Varying an antibody Fv against ribosomal protein S19

The target is 40S ribosomal protein S19 from Euryarchaeota: MQKRQIDIVKNHILRRFLNKTMIGMNYVNRQNIHVKKIGGDIVQKAIDELIKDGFLETHHKDCISINPRMLKSIGEHLEKS

The starting Fv, with its heavy chain (HC) and light chain (LC) each numbered sequentially: VH: EVQLVQSGAEVKKPGSSVKVSCKASGGTFSDYVISWVRQAPGQGLEWMGGIDPYDGNTNYAQKFQGRVTITADESTSTAYMELSSLRSEDTAVYYCARSQTNSFGFGSWGQGTLVTVSS VL: NFMLTQPHSVSESPGKTVTISCTRSSGSIGSIAVYWYQQRPGSAPTTVIYRDDKRPSGVPDRFSGSIDSSSNSASLTISGLKTEDEADYYCQSIDLSVRSAVFGGGTKLTVL

This is the structural model for those sequences.
């Protein structure tokens, strides 16, 4: 089964957040998230899916970070990807 | 396989600066944080700071804020750490280390660069 | 801000088992991943455990990591000790409040 482009973008975002320790109260405004060569609409849809997956949590409506309770699950997810 | 190769040993006088390079091979340079960790003779590991090469963002340990500058050059896959206003207490082995994929830990370490600060 | 406390030294005979502890001073040890590094004399550190209990490729399965929430500590256990295991061992975690790596003070393992 082929990977969807959005799944590749989702994994890239998770790796960026881990690298920047954007976890829990270390949140960022989702509108400031950019991925090279990827349209903003796809980036925002990827963020929506990551929130639905439980990997990201929301703060103040427009801000996001990694859900600390999901750190091990995120690590296992990225290893399998 | 990721390899980190550092520049050679340096002898410096108090008050001067040193700049150590760390060239990465393997993997995508901009995907991983490069950190600098030092070890004074007979002492433990001390994190100094790190850089995200994707956008150049840095974080520094409070102890080194104002004296350390970490930079990265994606075109050469090389990170640099510059420490200014050197004192004898800065004598140490300086390591670069790259973050492990999908974790916060360090998966690869450079060979270390001895910096000796003496009169 | 928290500290990671390790015993200064441990020793044990070849073939035996040793456990090195890493106790977190404030906040939960389980709140973020713990890593273990081996440093042989004159050498750079190498990773022996990542994300609490996982071994990188090439690390023997006699190295294991664990977390004990009740003592707020992580442990590195080395069974079947060999003389080449004689090294310094460091635990490491992340202080999210200041986005900094935190190392334990290190433990010298002697294999007698």
């Amino acid at each position: 089964m082929q990977k969807r482009q959005i799944d590749i973008v989702k994994n890239h975002i998770l790796r960026r957040f881990l690298n920047k320790t954007m976890i829990g109260m270390n949140y960022v405004n989702r509108q400031n998230i950019h991925v090279k060569k990827i349209g903003g609409d796809i980036v925002q849809k990827a963020i929506d899916e990551l929130i639905k997956d439980g990997f990201l949590e929301t703060h103040h409506k427009d801000c996001i970070s990694i859900n600390p309770r999901m750190l091990k699950s995120i690590g296992e997810h990225l290893e399998k990807s | 396989e990721v390899q980190l190769v550092q520049s050679g040993a340096e002898v410096k006088k108090p008050g001067s600066s040193v700049k150590v390079s760390c060239k990465a091979s393997g993997g995508t340079f901009s995907d991983y944080v490069i950190s600098w960790v030092r070890q004074a003779p007979g002492q433990g590991l001390e994190w100094m700071g790190g850089i995200d090469p994707y956008d150049g963002n840095t974080n520094y340990a409070q102890k080194f804020q104002g004296r350390v500058t970490i930079t990265a050059d994606e075109s050469t896959s090389t990170a640099y750490m510059e420490l200014s206003s050197l004192r004898s207490e800065d004598t140490a082995v300086y390591y670069c280390a790259r973050s492990q994929t999908n974790s916060f830990g360090f998966g690869s370490w450079g060979q270390g660069t001895l910096v000796t600060v003496s009169s | 801000n928290f500290m990671l406390t390790q015993p200064h030294s441990v020793s044990e005979s070849p073939g035996k088992t040793v456990t090195i502890s890493c106790t977190r001073s404030s906040g939960s040890i389980g709140s973020i991943a713990v890593y273990w590094y081996q440093q042989r004399p004159g050498s750079a550190p190498t990773t022996v455990i990542y994300r609490d209990d996982k071994r990188p490729s090439g690390v023997p399965d006699r190295f294991s990591g664990s977390i004990d929430s009740s003592s707020n500590s992580a442990s590195l256990t080395i069974s079947g000790l060999k003389t080449e295991d004689e090294a310094d061992y460091y635990c490491q975690s992340i202080d999210l409040s200041v986005r900094s790596a935190v190392f334990g003070g290190g433990t010298k393992l002697t294999v007698l």

All structures and binding outcomes here are computed predictions, not experimental measurements.

Trial 1. HC Tyr54, in CDR-H2, rests against the target's His12, Arg16 and Lys36. What happens with HC Y54T?

Prediction: Predicted affinity is far lower, and the complex cannot be modelled reliably. Threonine keeps a hydroxyl but probably cannot cover the surface that the aromatic ring spans. The starting design remains the incumbent, the best so far and the base for the next change.

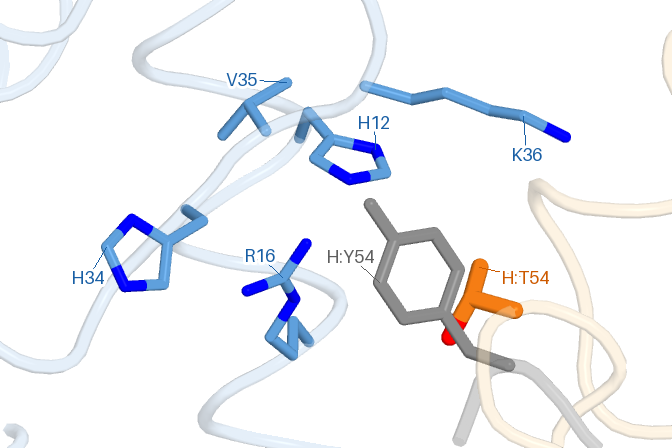
HC Y54T near target His12, Arg16 and Lys36, with the old side chain gray, the new one orange and target residues blue. In every panel, a dashed line is a polar contact in that particular model; the discussion ignores those that don't recur across predictions.

Trial 2. What if the same tyrosine becomes arginine, HC Y54R, while LC I32T replaces a CDR-L1 isoleucine that grazes target Leu71?

Prediction: Again predicted affinity is much lower, with no dependable structure. The changes are not separated, but losing the ring could be enough, and arginine would bring positive charge close to target Arg16 and Lys36.

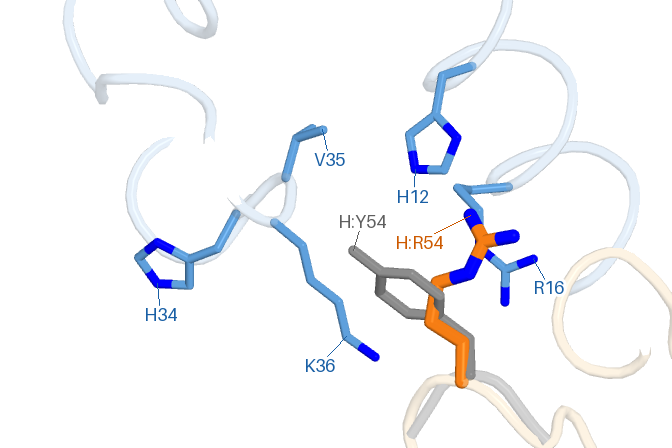
HC Y54R laid onto the earlier design's pose, near target His12, Arg16 and Lys36.

Trial 3. LC Ile32 only just reaches target Leu71. What does a larger side chain, LC I32F, do?

Prediction: Predicted affinity is about the same, so isoleucine stays. The phenylalanine lies against target Ile23 and Leu71, and LC Arg99 gains a hydrogen bond to target Thr21. Added contact evidently need not bring a benefit.

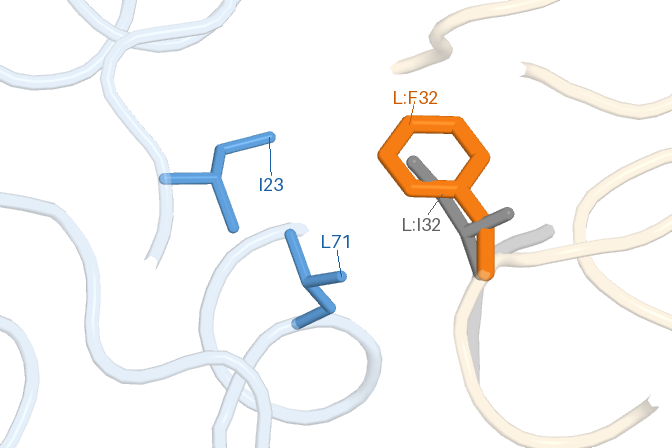
LC I32F beside target Ile23 and Leu71.

Trial 4. HC Y54D puts an acid in place of the ring on target His12, Arg16 and Lys36, and HC N102W enlarges a CDR-H3 residue touching target Leu78. How does the pair fare?

Prediction: The pair has lower predicted affinity, and its placement on the target is uncertain. Tyrosine's loss is again the likely cause, even with a charge that should suit the basic neighbours. The tryptophan's own effect is unknown.

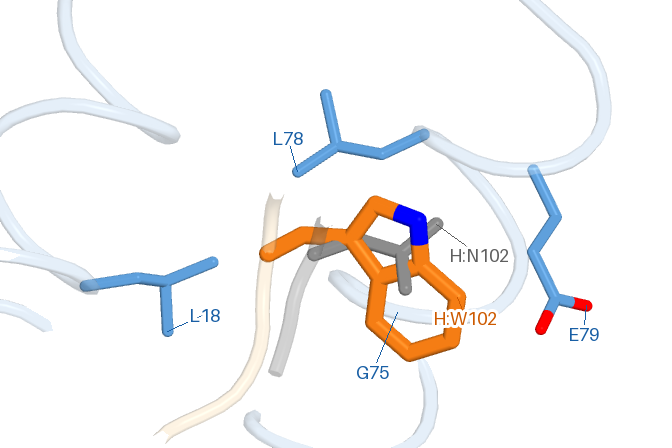
HC N102W with target Leu18, Gly75, Leu78 and Glu79.

Trial 5. HC Asp55 forms a salt bridge with target Lys20. LC Arg51, in CDR-L2, forms another with target Glu79 and leans on Gly75. What follows from HC D55S with LC R51K?

Prediction: Far lower predicted affinity follows, without a trustworthy binding geometry. Serine removes a charge, while lysine keeps one but lacks arginine's broad hydrogen-bonding group. Either change, or both, could be responsible.

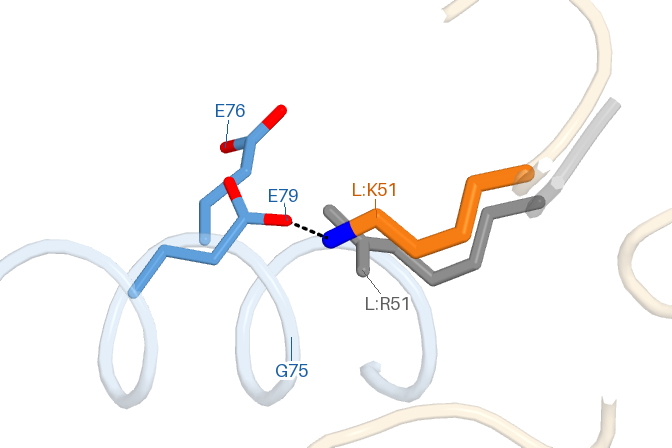
LC R51K beside target Gly75, Glu76 and Glu79.

Trial 6. HC Asp52, in CDR-H2, pairs its charge with target Arg16 and Lys20. What is the effect of HC D52Y?

Prediction: There is little difference in predicted affinity, and aspartate is retained. The tyrosine settles against target Arg16, Asn19 and Lys20, while LC Arg99 meets target Thr21. This packing may compensate for the lost salt bridges.

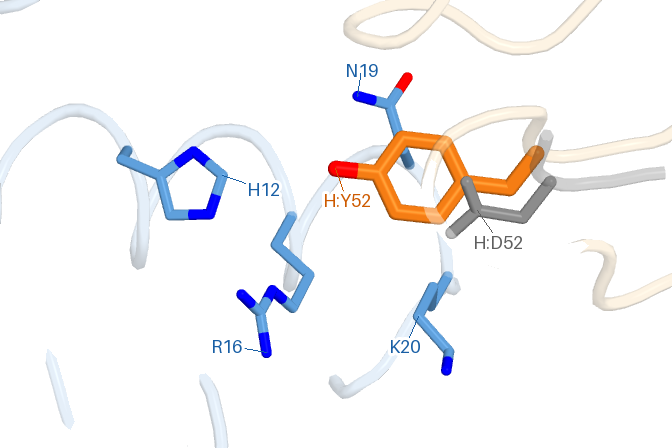
HC D52Y among target His12, Arg16, Asn19 and Lys20.

Trial 7. LC Ile94, in CDR-L3, brushes Thr21 in a target loop. How does LC I94F compare?

Prediction: Predicted affinity is far higher, and this variant becomes the incumbent. The ring sits against Thr21, probably filling space that isoleucine leaves open. LC Arg99 gains a hydrogen bond to Thr21, and LC Tyr50 presses against target Glu79. The gain comes although HC Asp52 loses its bridge to target Lys20, and LC Leu96 and Arg99 lose contacts with target Asn26.

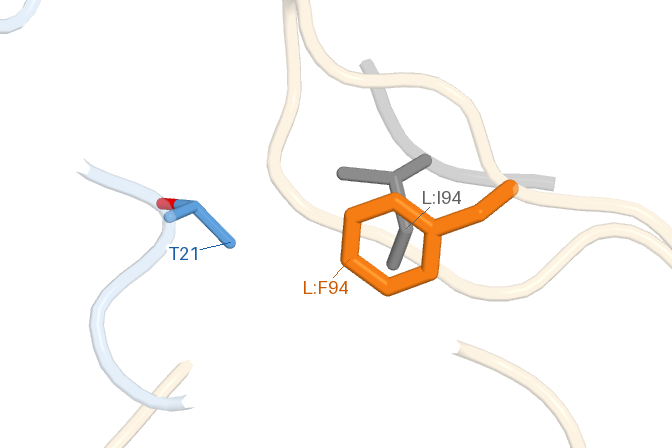
LC I94F next to target Thr21.

Trial 8. LC Arg99, also in CDR-L3, now hydrogen-bonds to target Thr21. What does LC R99K do?

Prediction: It leaves predicted affinity essentially unchanged and is not kept. Lysine only skims target Lys20, Thr21 and Asn26, suggesting that the arginine's hydrogen bond contributes little.

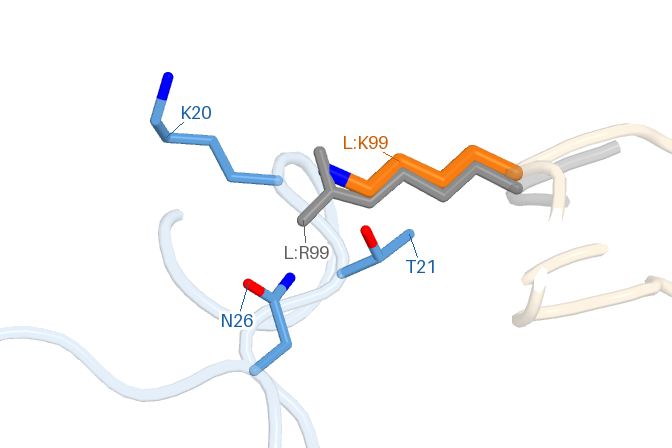
LC R99K with target Lys20, Thr21 and Asn26.

Trial 9. In the incumbent, HC Asn102 lies against target Leu18 and Leu78. What happens with HC N102I?

Prediction: Higher predicted affinity makes this the new incumbent. Isoleucine might be expected to seek the leucines, but it contacts target Asn19 and hydrogen-bonds to it through its own backbone. HC Asp52 also engages Asn19, and HC Tyr54 bonds to the backbone of target Lys36. Meanwhile, CDR-H1 gives up contacts with target Arg16 and Asn19. The benefit seems to come from a resettling of the heavy-chain loops on the target.

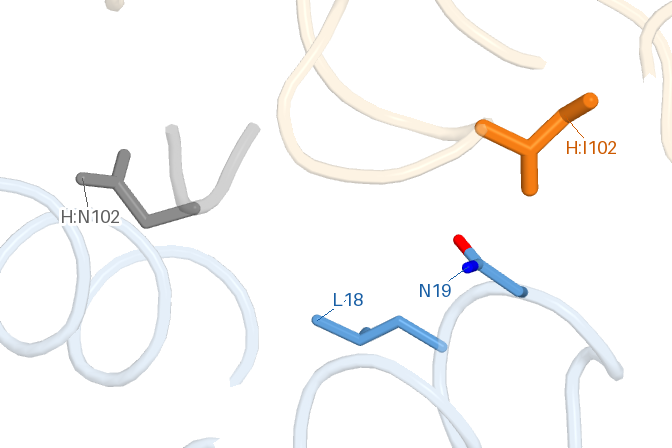
HC N102I near target Leu18 and Asn19, with the earlier binder laid onto the variant's pose.

Trial 10. HC Val33, in CDR-H1, lightly touches target Asn19, whose backbone takes a hydrogen bond from HC Asn59 in CDR-H2. What do HC V33D and HC N59S do together?

Prediction: Predicted affinity is much lower. Asp33 hydrogen-bonds to Asn19, but Ser59 makes no lasting contact, and packing is lost at target Asn19, Lys20 and Thr21. Partly burying a charge could be costly, as could losing the backbone bond; this trial cannot say which.

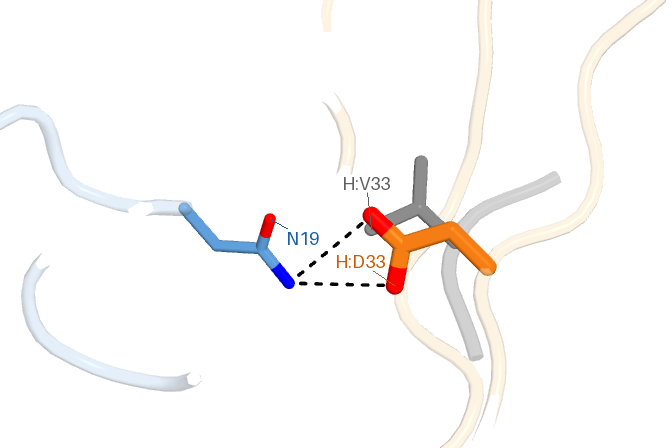
HC V33D beside target Asn19.

Trial 11. HC Asp55 still pairs with target Lys20. What comes of HC D55L alone?

Prediction: The result is far lower predicted affinity and no reliable model of the complex. Leucine is similarly branched but uncharged. Together with the serine in trial 5, this suggests that the salt bridge matters.

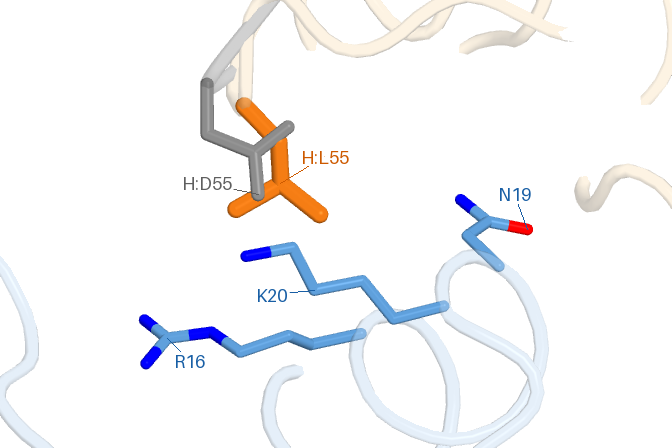
HC D55L near target Arg16, Asn19 and Lys20.

Trial 12. LC Arg51 runs along target Gly75 and Glu76 and pairs with Glu79. How does LC R51Y fare?

Prediction: With tyrosine, predicted affinity is far lower. It instead rests on target Lys72 and bonds to that residue's backbone, which apparently cannot replace the salt bridge. Lysine also appears in a poor variant, so arginine's shape may matter alongside its charge, though that change was never isolated.

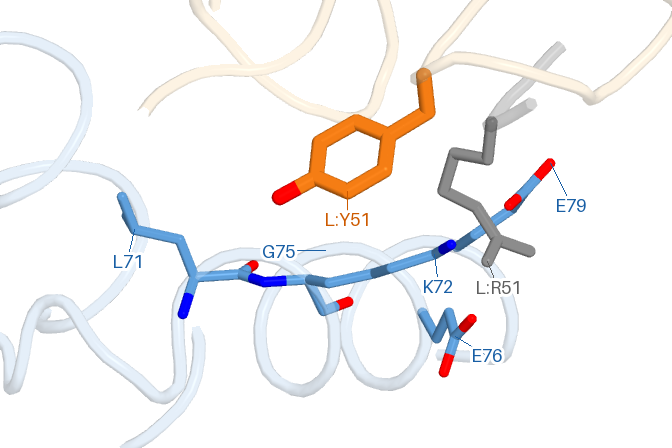
LC R51Y with target Lys72, Gly75, Glu76 and Glu79.

Trial 13. The neighbouring framework residue, LC Tyr50, touches and hydrogen-bonds to target Glu79. What about LC Y50H?

Prediction: Predicted affinity holds roughly level, and the incumbent stands. Histidine hardly reaches Glu79, so the tyrosine's contact appears secondary to that of LC Arg51.

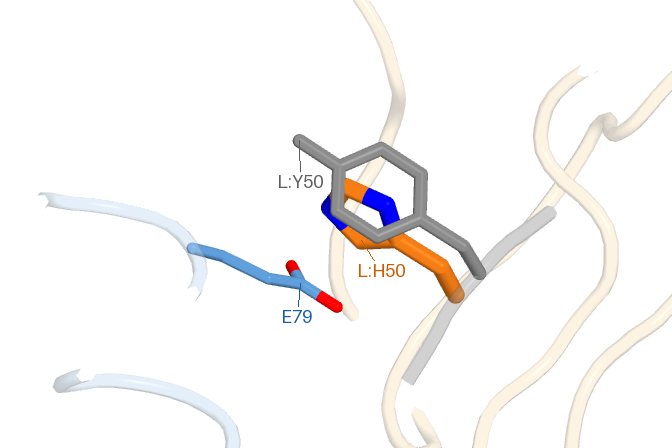
LC Y50H next to target Glu79.

Trial 14. LC Ile32 now grazes target Lys72, while LC Arg99 touches and hydrogen-bonds to target Thr21. What if both shrink, through LC I32V and LC R99T?

Prediction: Predicted affinity scarcely moves, and neither change is carried forward. Valine still grazes Lys72 and threonine preserves both interactions with Thr21, although LC Phe94 loses its packing there. Both positions look tolerant, and that ring contact alone may not explain trial 7.

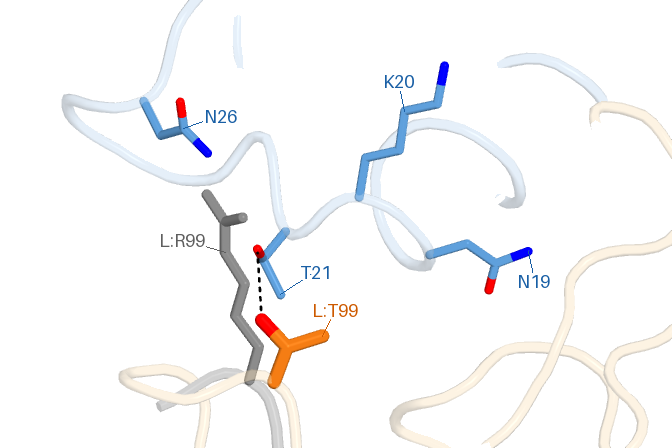
LC R99T among target Asn19, Lys20, Thr21 and Asn26.

Trial 15. HC Asp52 now bridges to target Arg16, and both touches and hydrogen-bonds to Asn19. What does HC D52T do?

Prediction: The variant has similar predicted affinity and is set aside. Threonine keeps the bond to Asn19. HC Asp31 and Gln100 gain hydrogen bonds to target His12 and Arg15, respectively, while some packing on target Arg16, Leu18 and Gly75 disappears. As in trial 6, this position's charge seems dispensable.

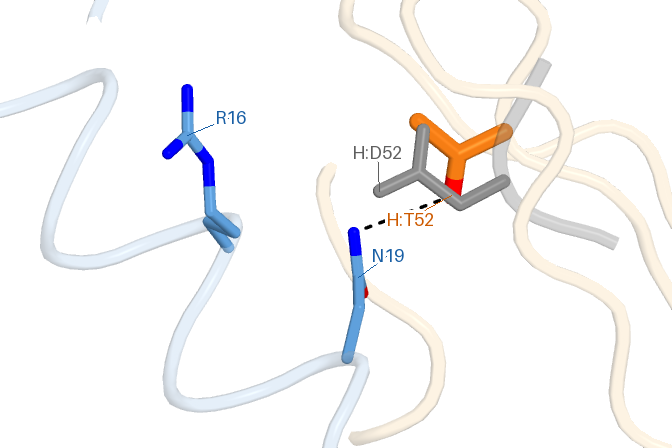
HC D52T beside target Arg16 and Asn19.

Trial 16. HC Ile102 holds target Asn19 through packing and a backbone hydrogen bond. How does HC I102R compare?

Prediction: Predicted affinity is lower, so isoleucine stays. Arginine lies against target Leu78, as asparagine did. CDR-H1 regains its contacts with Asn19, while HC Asp52 and Asn57 lose their hydrogen bonds to it. This looks like a partial reversal of the arrangement from trial 9.

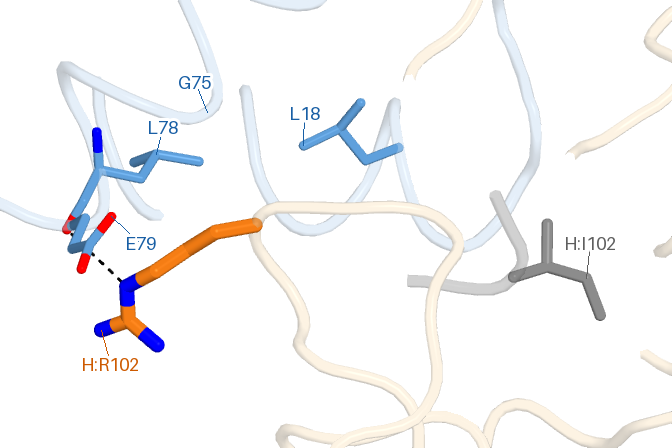
HC I102R near target Leu18, Gly75, Leu78 and Glu79, with the earlier binder laid onto the variant's pose.

Trial 17. HC Val33 makes only glancing contact with target Asn19, as does HC Ser103, in CDR-H3, with target Leu18. What happens with HC V33H and HC S103V?

Prediction: Together they give higher predicted affinity and a new incumbent. Val103 nestles against Leu18, while His33 remains at the edge of Asn19. HC Asp31 gains contact with target Arg15 and LC Ala33 with target Lys72, though HC Tyr54 and Asn59 lose their bonds to the target's backbone. A hydrophobic match between valine and leucine is a plausible reason, but neither change is tested alone.

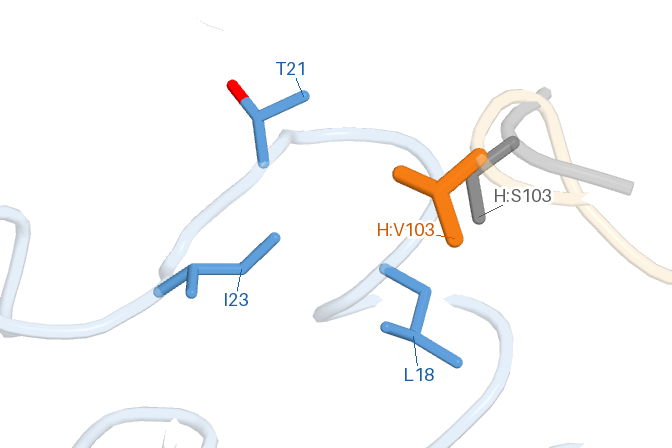
HC S103V with target Leu18, Thr21 and Ile23.

The best design overall carries LC I94F with HC V33H, N102I and S103V. Its interface is modelled with confidence, and its predicted affinity is far higher than that of the starting Fv.

Its sequence: VH: EVQLVQSGAEVKKPGSSVKVSCKASGGTFSDYHISWVRQAPGQGLEWMGGIDPYDGNTNYAQKFQGRVTITADESTSTAYMELSSLRSEDTAVYYCARSQTIVFGFGSWGQGTLVTVSS VL: NFMLTQPHSVSESPGKTVTISCTRSSGSIGSIAVYWYQQRPGSAPTTVIYRDDKRPSGVPDRFSGSIDSSSNSASLTISGLKTEDEADYYCQSFDLSVRSAVFGGGTKLTVL

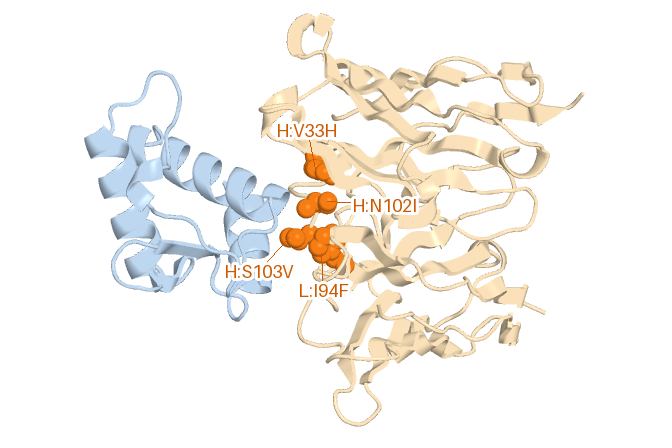
The whole final complex, with the target pale blue, the binder pale orange and side chains that differ from the start as orange spheres.

What does this target want from a binder? The predictions favor tyrosine at HC 54, spread across target His12 and Arg16, and complementary charges at two sites: aspartate at HC 55 for target Lys20, and arginine at LC 51 for target Glu79. Every variant that replaces one of these residues has lower predicted affinity.

Around those anchors, they favor well-placed hydrophobic side chains: phenylalanine at LC 94 by target Thr21, isoleucine at HC 102 by target Asn19, and valine at HC 103 on target Leu18, the last supported only in combination with HC His33. HC 52 and LC 32, 50 and 99 accept some quite different side chains with little predicted effect.

The predictions argue against trading the HC 54 ring for a small or charged residue, removing the charge at HC 55 or LC 51, placing arginine at HC 102, or combining aspartate at HC 33 with serine at HC 59. A contact in a model is only a partial guide to what matters: HC Asp52 and Asp55 both form salt bridges from the same loop, yet only Asp55 appears hard to replace.